The starting design is a 64-residue minibinder that rests two helices and the loop between them against its target, a ketosteroid isomerase family protein from an unclassified Streptomyces.

Target: MATNPKYHDIGRSFVQQYYALLNGDAHARKSLANFYTADTSLMTFEGQQFVGQRKITERFETLDLRSQHTLTEIDTQPTQEGGVLVVVLGQVKTDDDPPQTFNQTFVLKPSGESFYVQHDIFRIALQS

Starting design: QNAYRPYTEEEKERVIEIFEEMFKSGQYKNFSEEDIRALLKAFVKQGLMTEEEAEKLFKKLYGQ

The predicted pose of the binder on its target:
């Protein structure tokens, strides 16, 4: 299986686009759903699973619009199927609350010349 | 130490170049014109481009 030689550029550009939209207004956040497939994309958010675009969109609608995410590190790896594994370490801050560290992992899978989010795992670090 | 380092000019250019390639390849076929405006506005907020650059890019993508 061939790997995609542009995995680094693709992964980094994707997360910049993703978090730009996530930090935007309600319309921008809702448009994130366009990166997920109707019935096969998987999101695990704090241990709860959401399958498919509709369920994943519902989760975006429950996010606090006052939250802002900043990225600390972005790691990328190519997958054997021409996709991209992306691991993000960052901080999320809501209003004047102390920031919380988060980790998010994406697997981008090719579909023709495009990519979609096949896997998405998000977790807040709760240790002090 | 710092939560996130600033982009270099080369990094900013590369992010935008990849975005344009994705647009040409049909990556955003399900994004409305309004969705793309929101994305470019978000890029400006993040410091990846200026408002003038965002407007020029939008016109380029949608044919003037």
């Amino acid at each position: 299986m061939a790997t995609n030689p542009k995995y680094h550029d693709i992964g980094r550009s994707f997360v910049q686009q993703y978090y730009a939209l996530l930090n935007g207004d309600a319309h921008a956040r809702k448009s994130l759903a366009n990166f997920y497939t109707a019935d096969t994309s998987l999101m695990t958010f704090e241990g709860q699973q959401f399958v498919g675009q509709r369920k994943i969109t519902e989760r975006f609608e429950t996010l606090d619009l006052r939250s802002q995410h900043t990225l600390t590190e972005i790691d990328t790896q190519p997958t054997q199927e021409g996709g991209v594994l992306v691991v993000v370490l960052g901080q999320v801050k809501t209003d004047d609350d102390p920031p919380q560290t988060f980790n998010q992992t994406f697997v981008l899978k090719p579909s023709g010349e495009s990519f979609y989010v096949q896997h998405d795992i998000f977790r807040i670090a709760l240790q002090s | 130490q710092n939560a996130y380092r600033p982009y270099t000019e080369e990094e900013k250019e590369r992010v935008i170049e990849i975005f344009e390639e994705m647009f040409k390849s049909g990556q955003y076929k399900n994004f409305s014109e309004e969705d793309i405006r929101a994305l470019l506005k978000a890029f400006v907020k993040q410091g990846l481009m200026t408002e003038e650059e965002a407007e020029k890019l939008f016109k380029k993508l949608y044919g003037q």

The binder's first helix lies along target residues K6, D9, S13 and Q16. The connecting loop meets the target's Q17, N34, F35, S114 and F115, and the second helix covers its A20, L21, H27 and A28. All structures and outcomes here are computed rather than measured.

## Candidate 1: E to Q at position 21

In the first helix, E21 forms a salt bridge with target K6. With Q in place, predicted binding falls. Glutamine only grazes K6, and since it is similar in size, the missing charge is the likely cause.

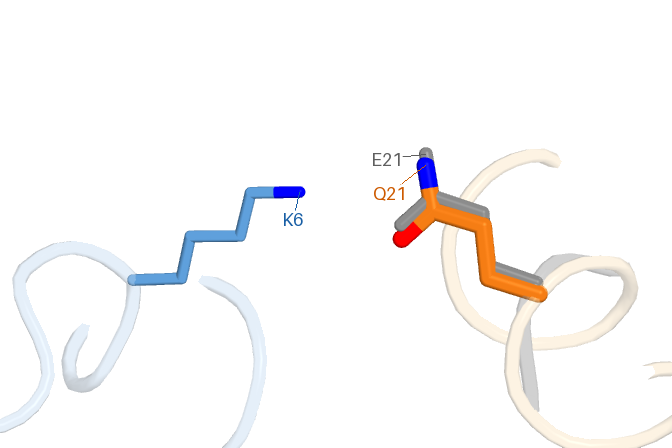
E to Q at position 21 beside target K6, with the old side chain gray, the new one orange and the target blue. Only one of the repeated predictions is pictured each time, with dashes for its possible hydrogen bonds; the text follows the consensus of the predictions, so the two can differ.

## Candidate 2: E to N at position 34

E34, in the second helix, leans on target H27. Once the mutation is made, the modelled interaction is essentially preserved. Asparagine hardly reaches H27, suggesting this contact matters little. E34 stays.

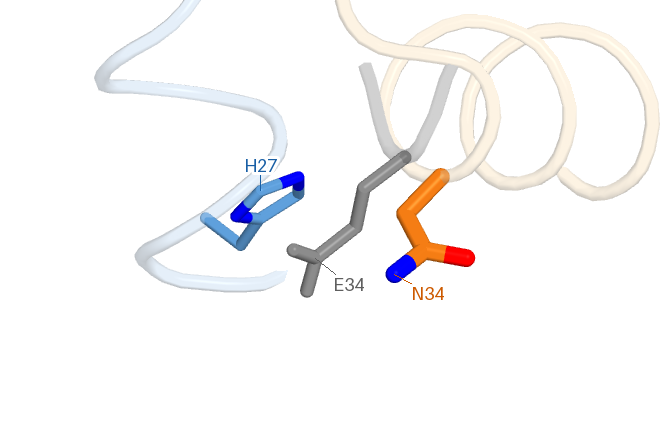
E to N at position 34, with target H27.

## Candidate 3: Q to Y at position 27

Loop residue Q27 sits against target S114 and F115, hydrogen bonding to S114 through its own backbone and to the backbone of F115. Once tyrosine is introduced, the predicted interaction weakens sharply. No reliable pose emerges, so we can only guess that the ring fits this snug spot poorly.

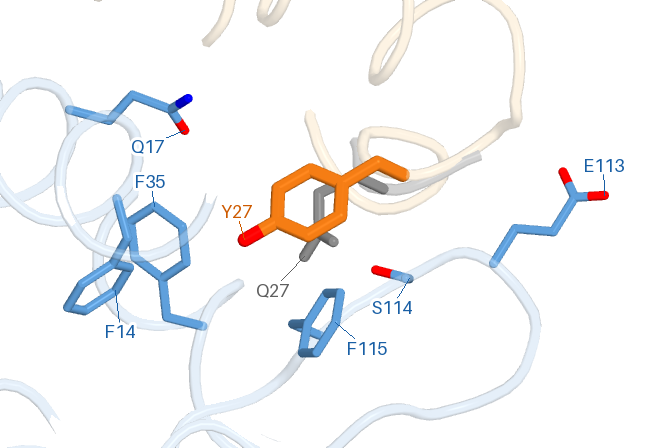
Q to Y at position 27, with target residues including E113, S114 and F115.

## Candidate 4: R to H at position 14

R14, in the first helix, makes a salt bridge with target D9 but also lies near the positive K6. Introduce histidine and what you get is a decline in predicted binding. It still touches D9 and hydrogen bonds to it, but a mostly neutral ring probably cannot replace the charge pairing.

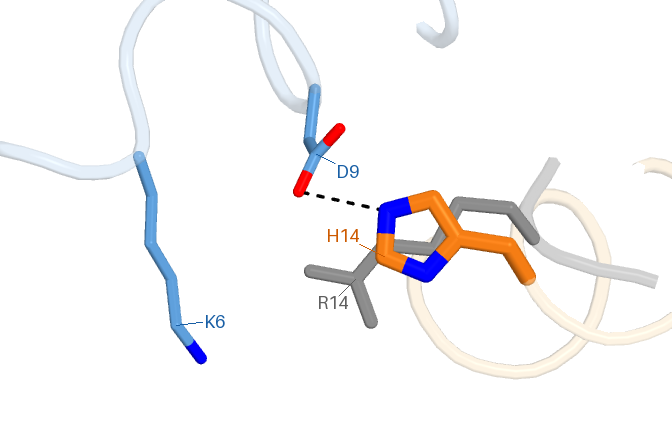
R to H at position 14, with target K6 and D9.

## Candidate 5: D to G at position 35

From the second helix, D35 hydrogen bonds to target H27 and rests on target S31. The prediction for glycine: binding deteriorates versus the best design so far. The hydrogen bond disappears and S31 is scarcely touched, which may explain the loss. Glycine also tends to destabilize helices.

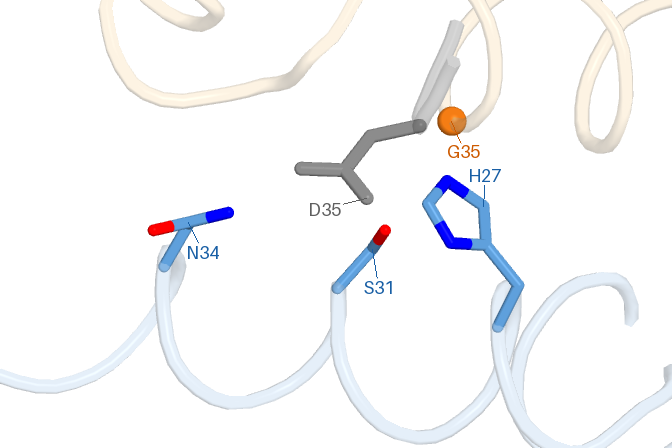
D to G at position 35, with target H27, S31 and N34.

## Candidate 6: R to Y at position 14

This mutation again replaces the arginine paired with target D9. When it comes to tyrosine, computed binding gets worse. Like histidine, it contacts D9 with a hydrogen bond in place of the salt bridge, pointing again to charge. The binder's Y7 also loses its hold on target Q16.

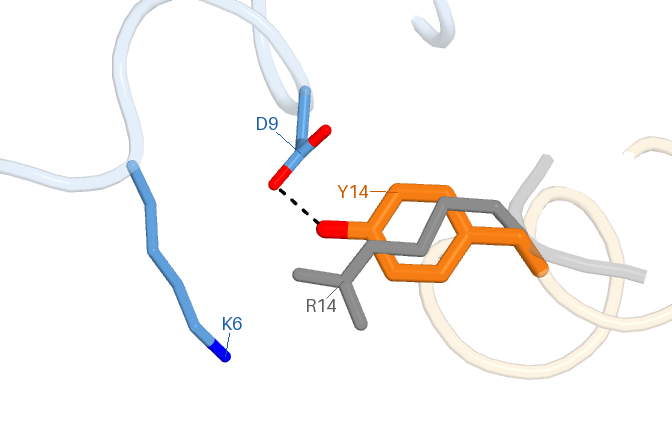
R to Y at position 14, with target K6 and D9.

## Candidate 7: F to W at position 31

In the connecting loop, F31 lies against target N34 and F35. With W in place, predicted binding rises. The larger ring keeps both neighbors and reaches target L21, plausibly burying more nonpolar surface, although binder Y28 loses contact with F35. W31 is the first mutation carried forward.

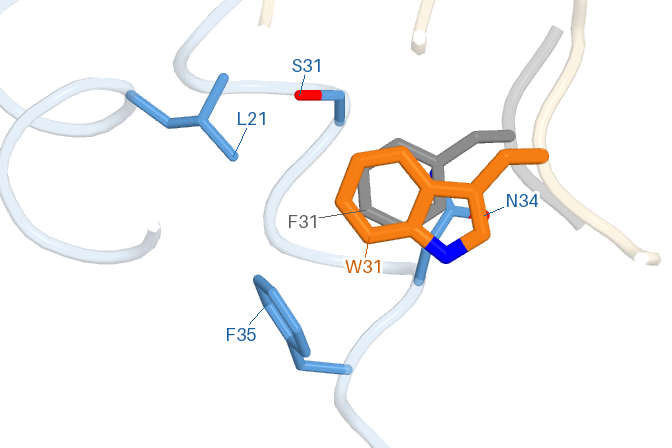
F to W at position 31, with target L21, S31, N34 and F35.

## Candidate 8: Y to L at position 28

Y28, in the same loop, hydrogen bonds to target Q17. Once the change to leucine is made, the modelled interaction is severely undermined. The binder cannot be placed with confidence, so its contacts are unknown, but leucine's side chain could not make that bond.

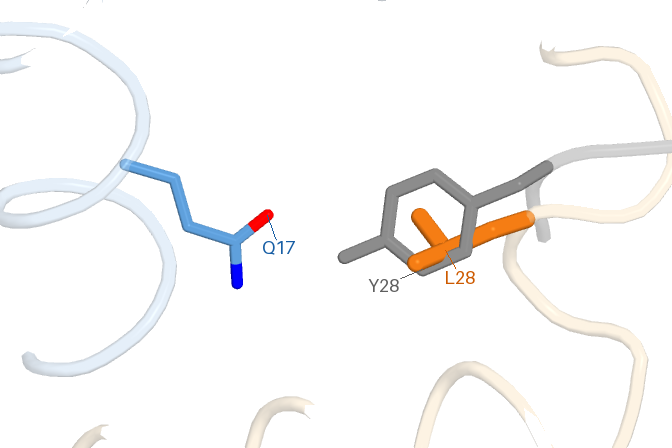
Y to L at position 28, with target Q17.

## Candidate 9: N to H at position 2

N2, near the binder's N-terminus, has no lasting target contact. Once histidine is introduced, the predicted interaction persists largely unaltered. H2 brushes target T72, while binder S25 eases off target E113. The position seems peripheral, and N2 stays.

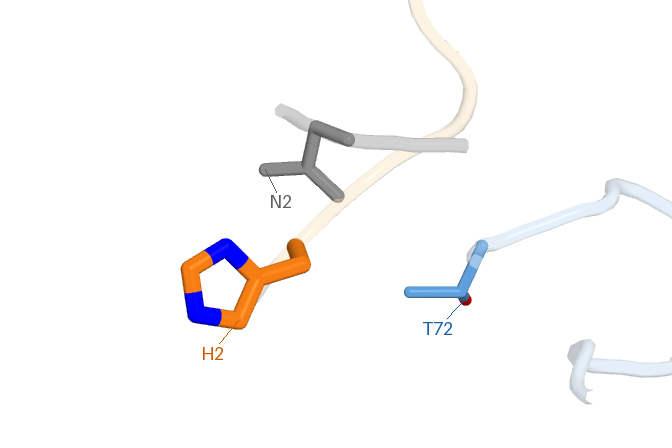
N to H at position 2, with target T72.

## Candidate 10: W to Y at position 31

The binder's W31 nestles against target L21, N34 and F35. Introduce tyrosine and you get a decline in expected binding. It touches target S31 and N34 and hydrogen bonds to the S31 backbone, but leaves L21 and F35. That nonpolar patch probably suits a hydroxyl-tipped ring less well.

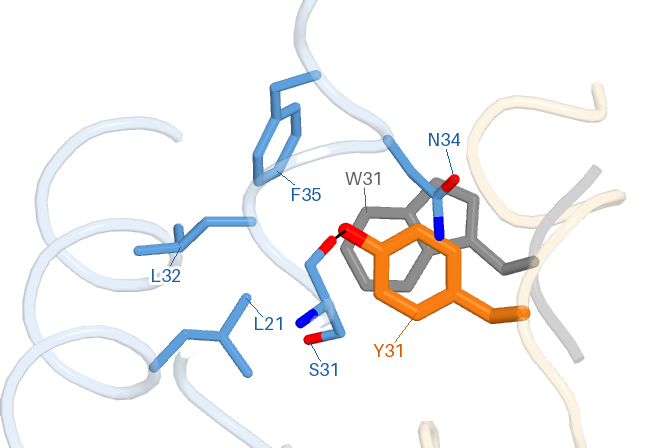
W to Y at position 31, with target L21, S31, L32, N34 and F35.

## Candidate 11: A to R at position 42

A42, in the second helix, sits on target A20. The prediction for arginine: binding holds steady. It contacts target A20, N23 and G24 and hydrogen bonds to the backbones of A20 and N23. These additions don't explain the flat result, and A42 is retained.

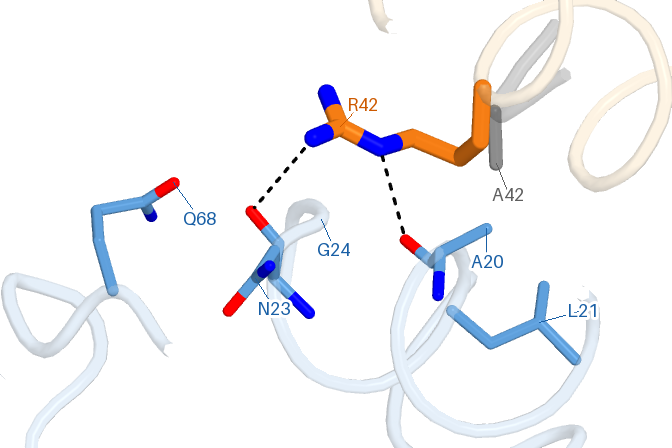
A to R at position 42, with target residues including A20, N23 and G24.

## Candidate 12: M to L at position 22

M22, in the first helix, only skims target S13 and Q17. As for leucine, computed binding stays about where it was. It settles against target F115 instead, apparently an even trade, so M22 remains.

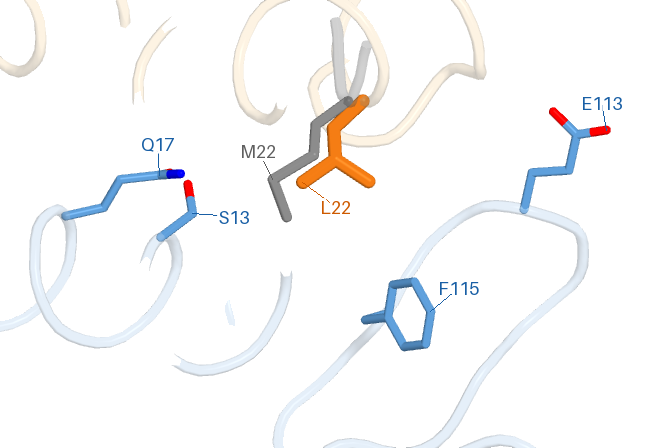
M to L at position 22, with target S13, Q17, E113 and F115.

## Candidate 13: Y to M at position 28

Here methionine replaces the tyrosine bonded to target Q17. With M in place, predicted binding falls steeply. It hardly meets Q17, and the binder's E21 and S25 lose their links to target K6 and E113. Together with leucine, this suggests that tyrosine's ring and hydroxyl help seat the surrounding region.

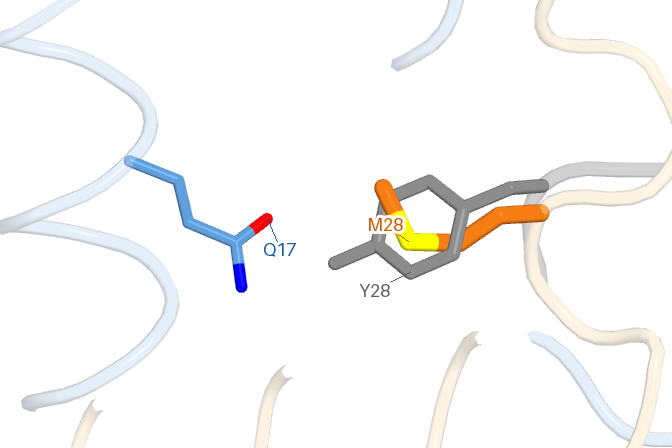
Y to M at position 28, with target Q17.

## Candidate 14: V to F at position 15

In the best design so far, V15 on the first helix makes only glancing contact with target S13 and Q16. Once the mutation is made, the modelled interaction is strengthened. Phenylalanine spreads across target S13, Q16 and Q17, and this fuller coverage likely outweighs binder Y7 letting go of Q16. F15 is carried forward with W31.

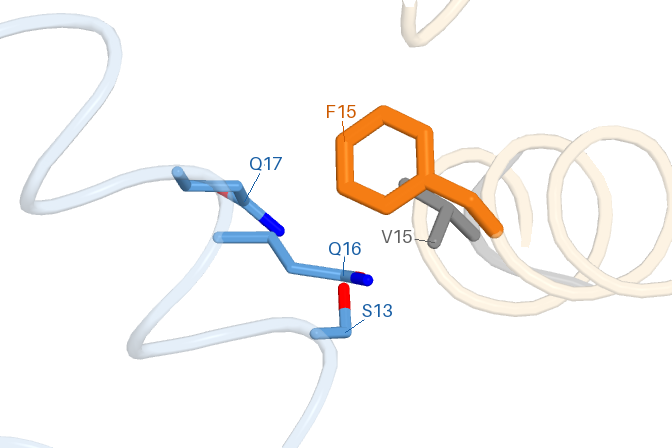
V to F at position 15, with target S13, Q16 and Q17.

## Candidate 15: Q to N at position 46

Q46, late in the second helix, touches target A20. Once asparagine is introduced, the predicted interaction remains much the same. It keeps A20 and adds a hydrogen bond to target N23, perhaps worth little more than one to water. Q46 stays.

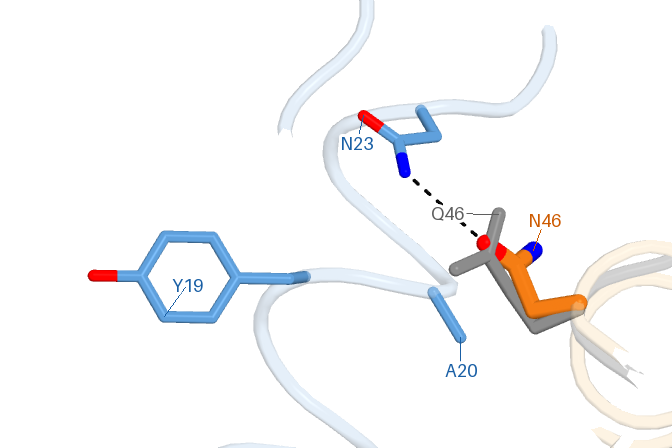
Q to N at position 46, with target Y19, A20 and N23.

## Candidate 16: F to S at position 43

F43, also in the second helix, presses on target Q17. Introduce serine and what you get is an improvement in predicted binding. Serine merely grazes target A20, but the binder's D35, A38 and L39 gain packing against target S31, A28 and Q17 respectively, as A38 leaves target H27. Removing bulk may let the helix settle, especially with binder F15 now also at Q17. S43 is kept.

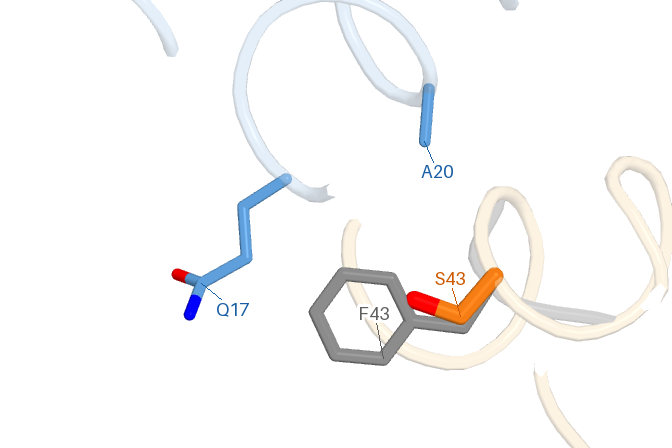
F to S at position 43, with target Q17 and A20.

## What this target wants

The best design overall combines F to W at position 31, V to F at position 15 and F to S at position 43. It is predicted to bind far better than the start, and its interface is modelled with confidence.

Final design: QNAYRPYTEEEKERFIEIFEEMFKSGQYKNWSEEDIRALLKASVKQGLMTEEEAEKLFKKLYGQ

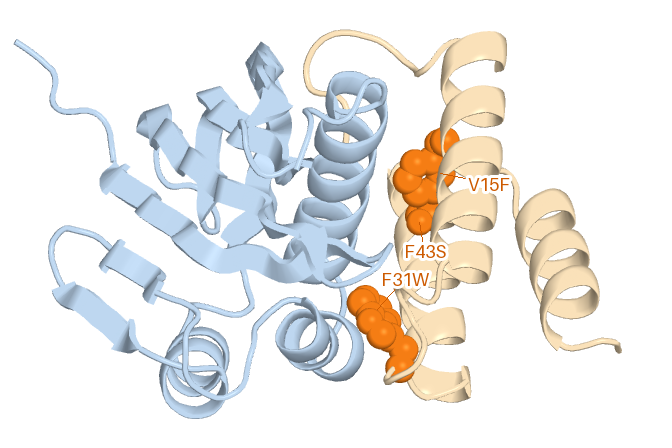
The final complex, with the target pale blue, the binder pale orange and the side chains that differ from the start as orange spheres.

The predictions favor a binder anchored by its connecting loop, with Q27 against target S114 and F115, and Y28 hydrogen bonded to target Q17. The replacements tried at these positions bring the largest predicted losses. Large aromatic side chains are favored at position 31, where tryptophan reaches target L21 and F35, and at position 15, where phenylalanine covers target Q16 and Q17.

Around these, the predictions favor complementary polar residues: positive R14 facing target D9, negative E21 facing target K6, and D35 hydrogen bonding to target H27. Binder positions 2, 22, 34, 42 and 46 each tolerate the substitution tried, without a clear gain.

The predictions argue against neutralizing either of those salt bridges, stripping the side chain from position 35 or putting tyrosine at position 31. They also favor small serine over bulky phenylalanine at position 43, at least once the binder carries F15 and W31.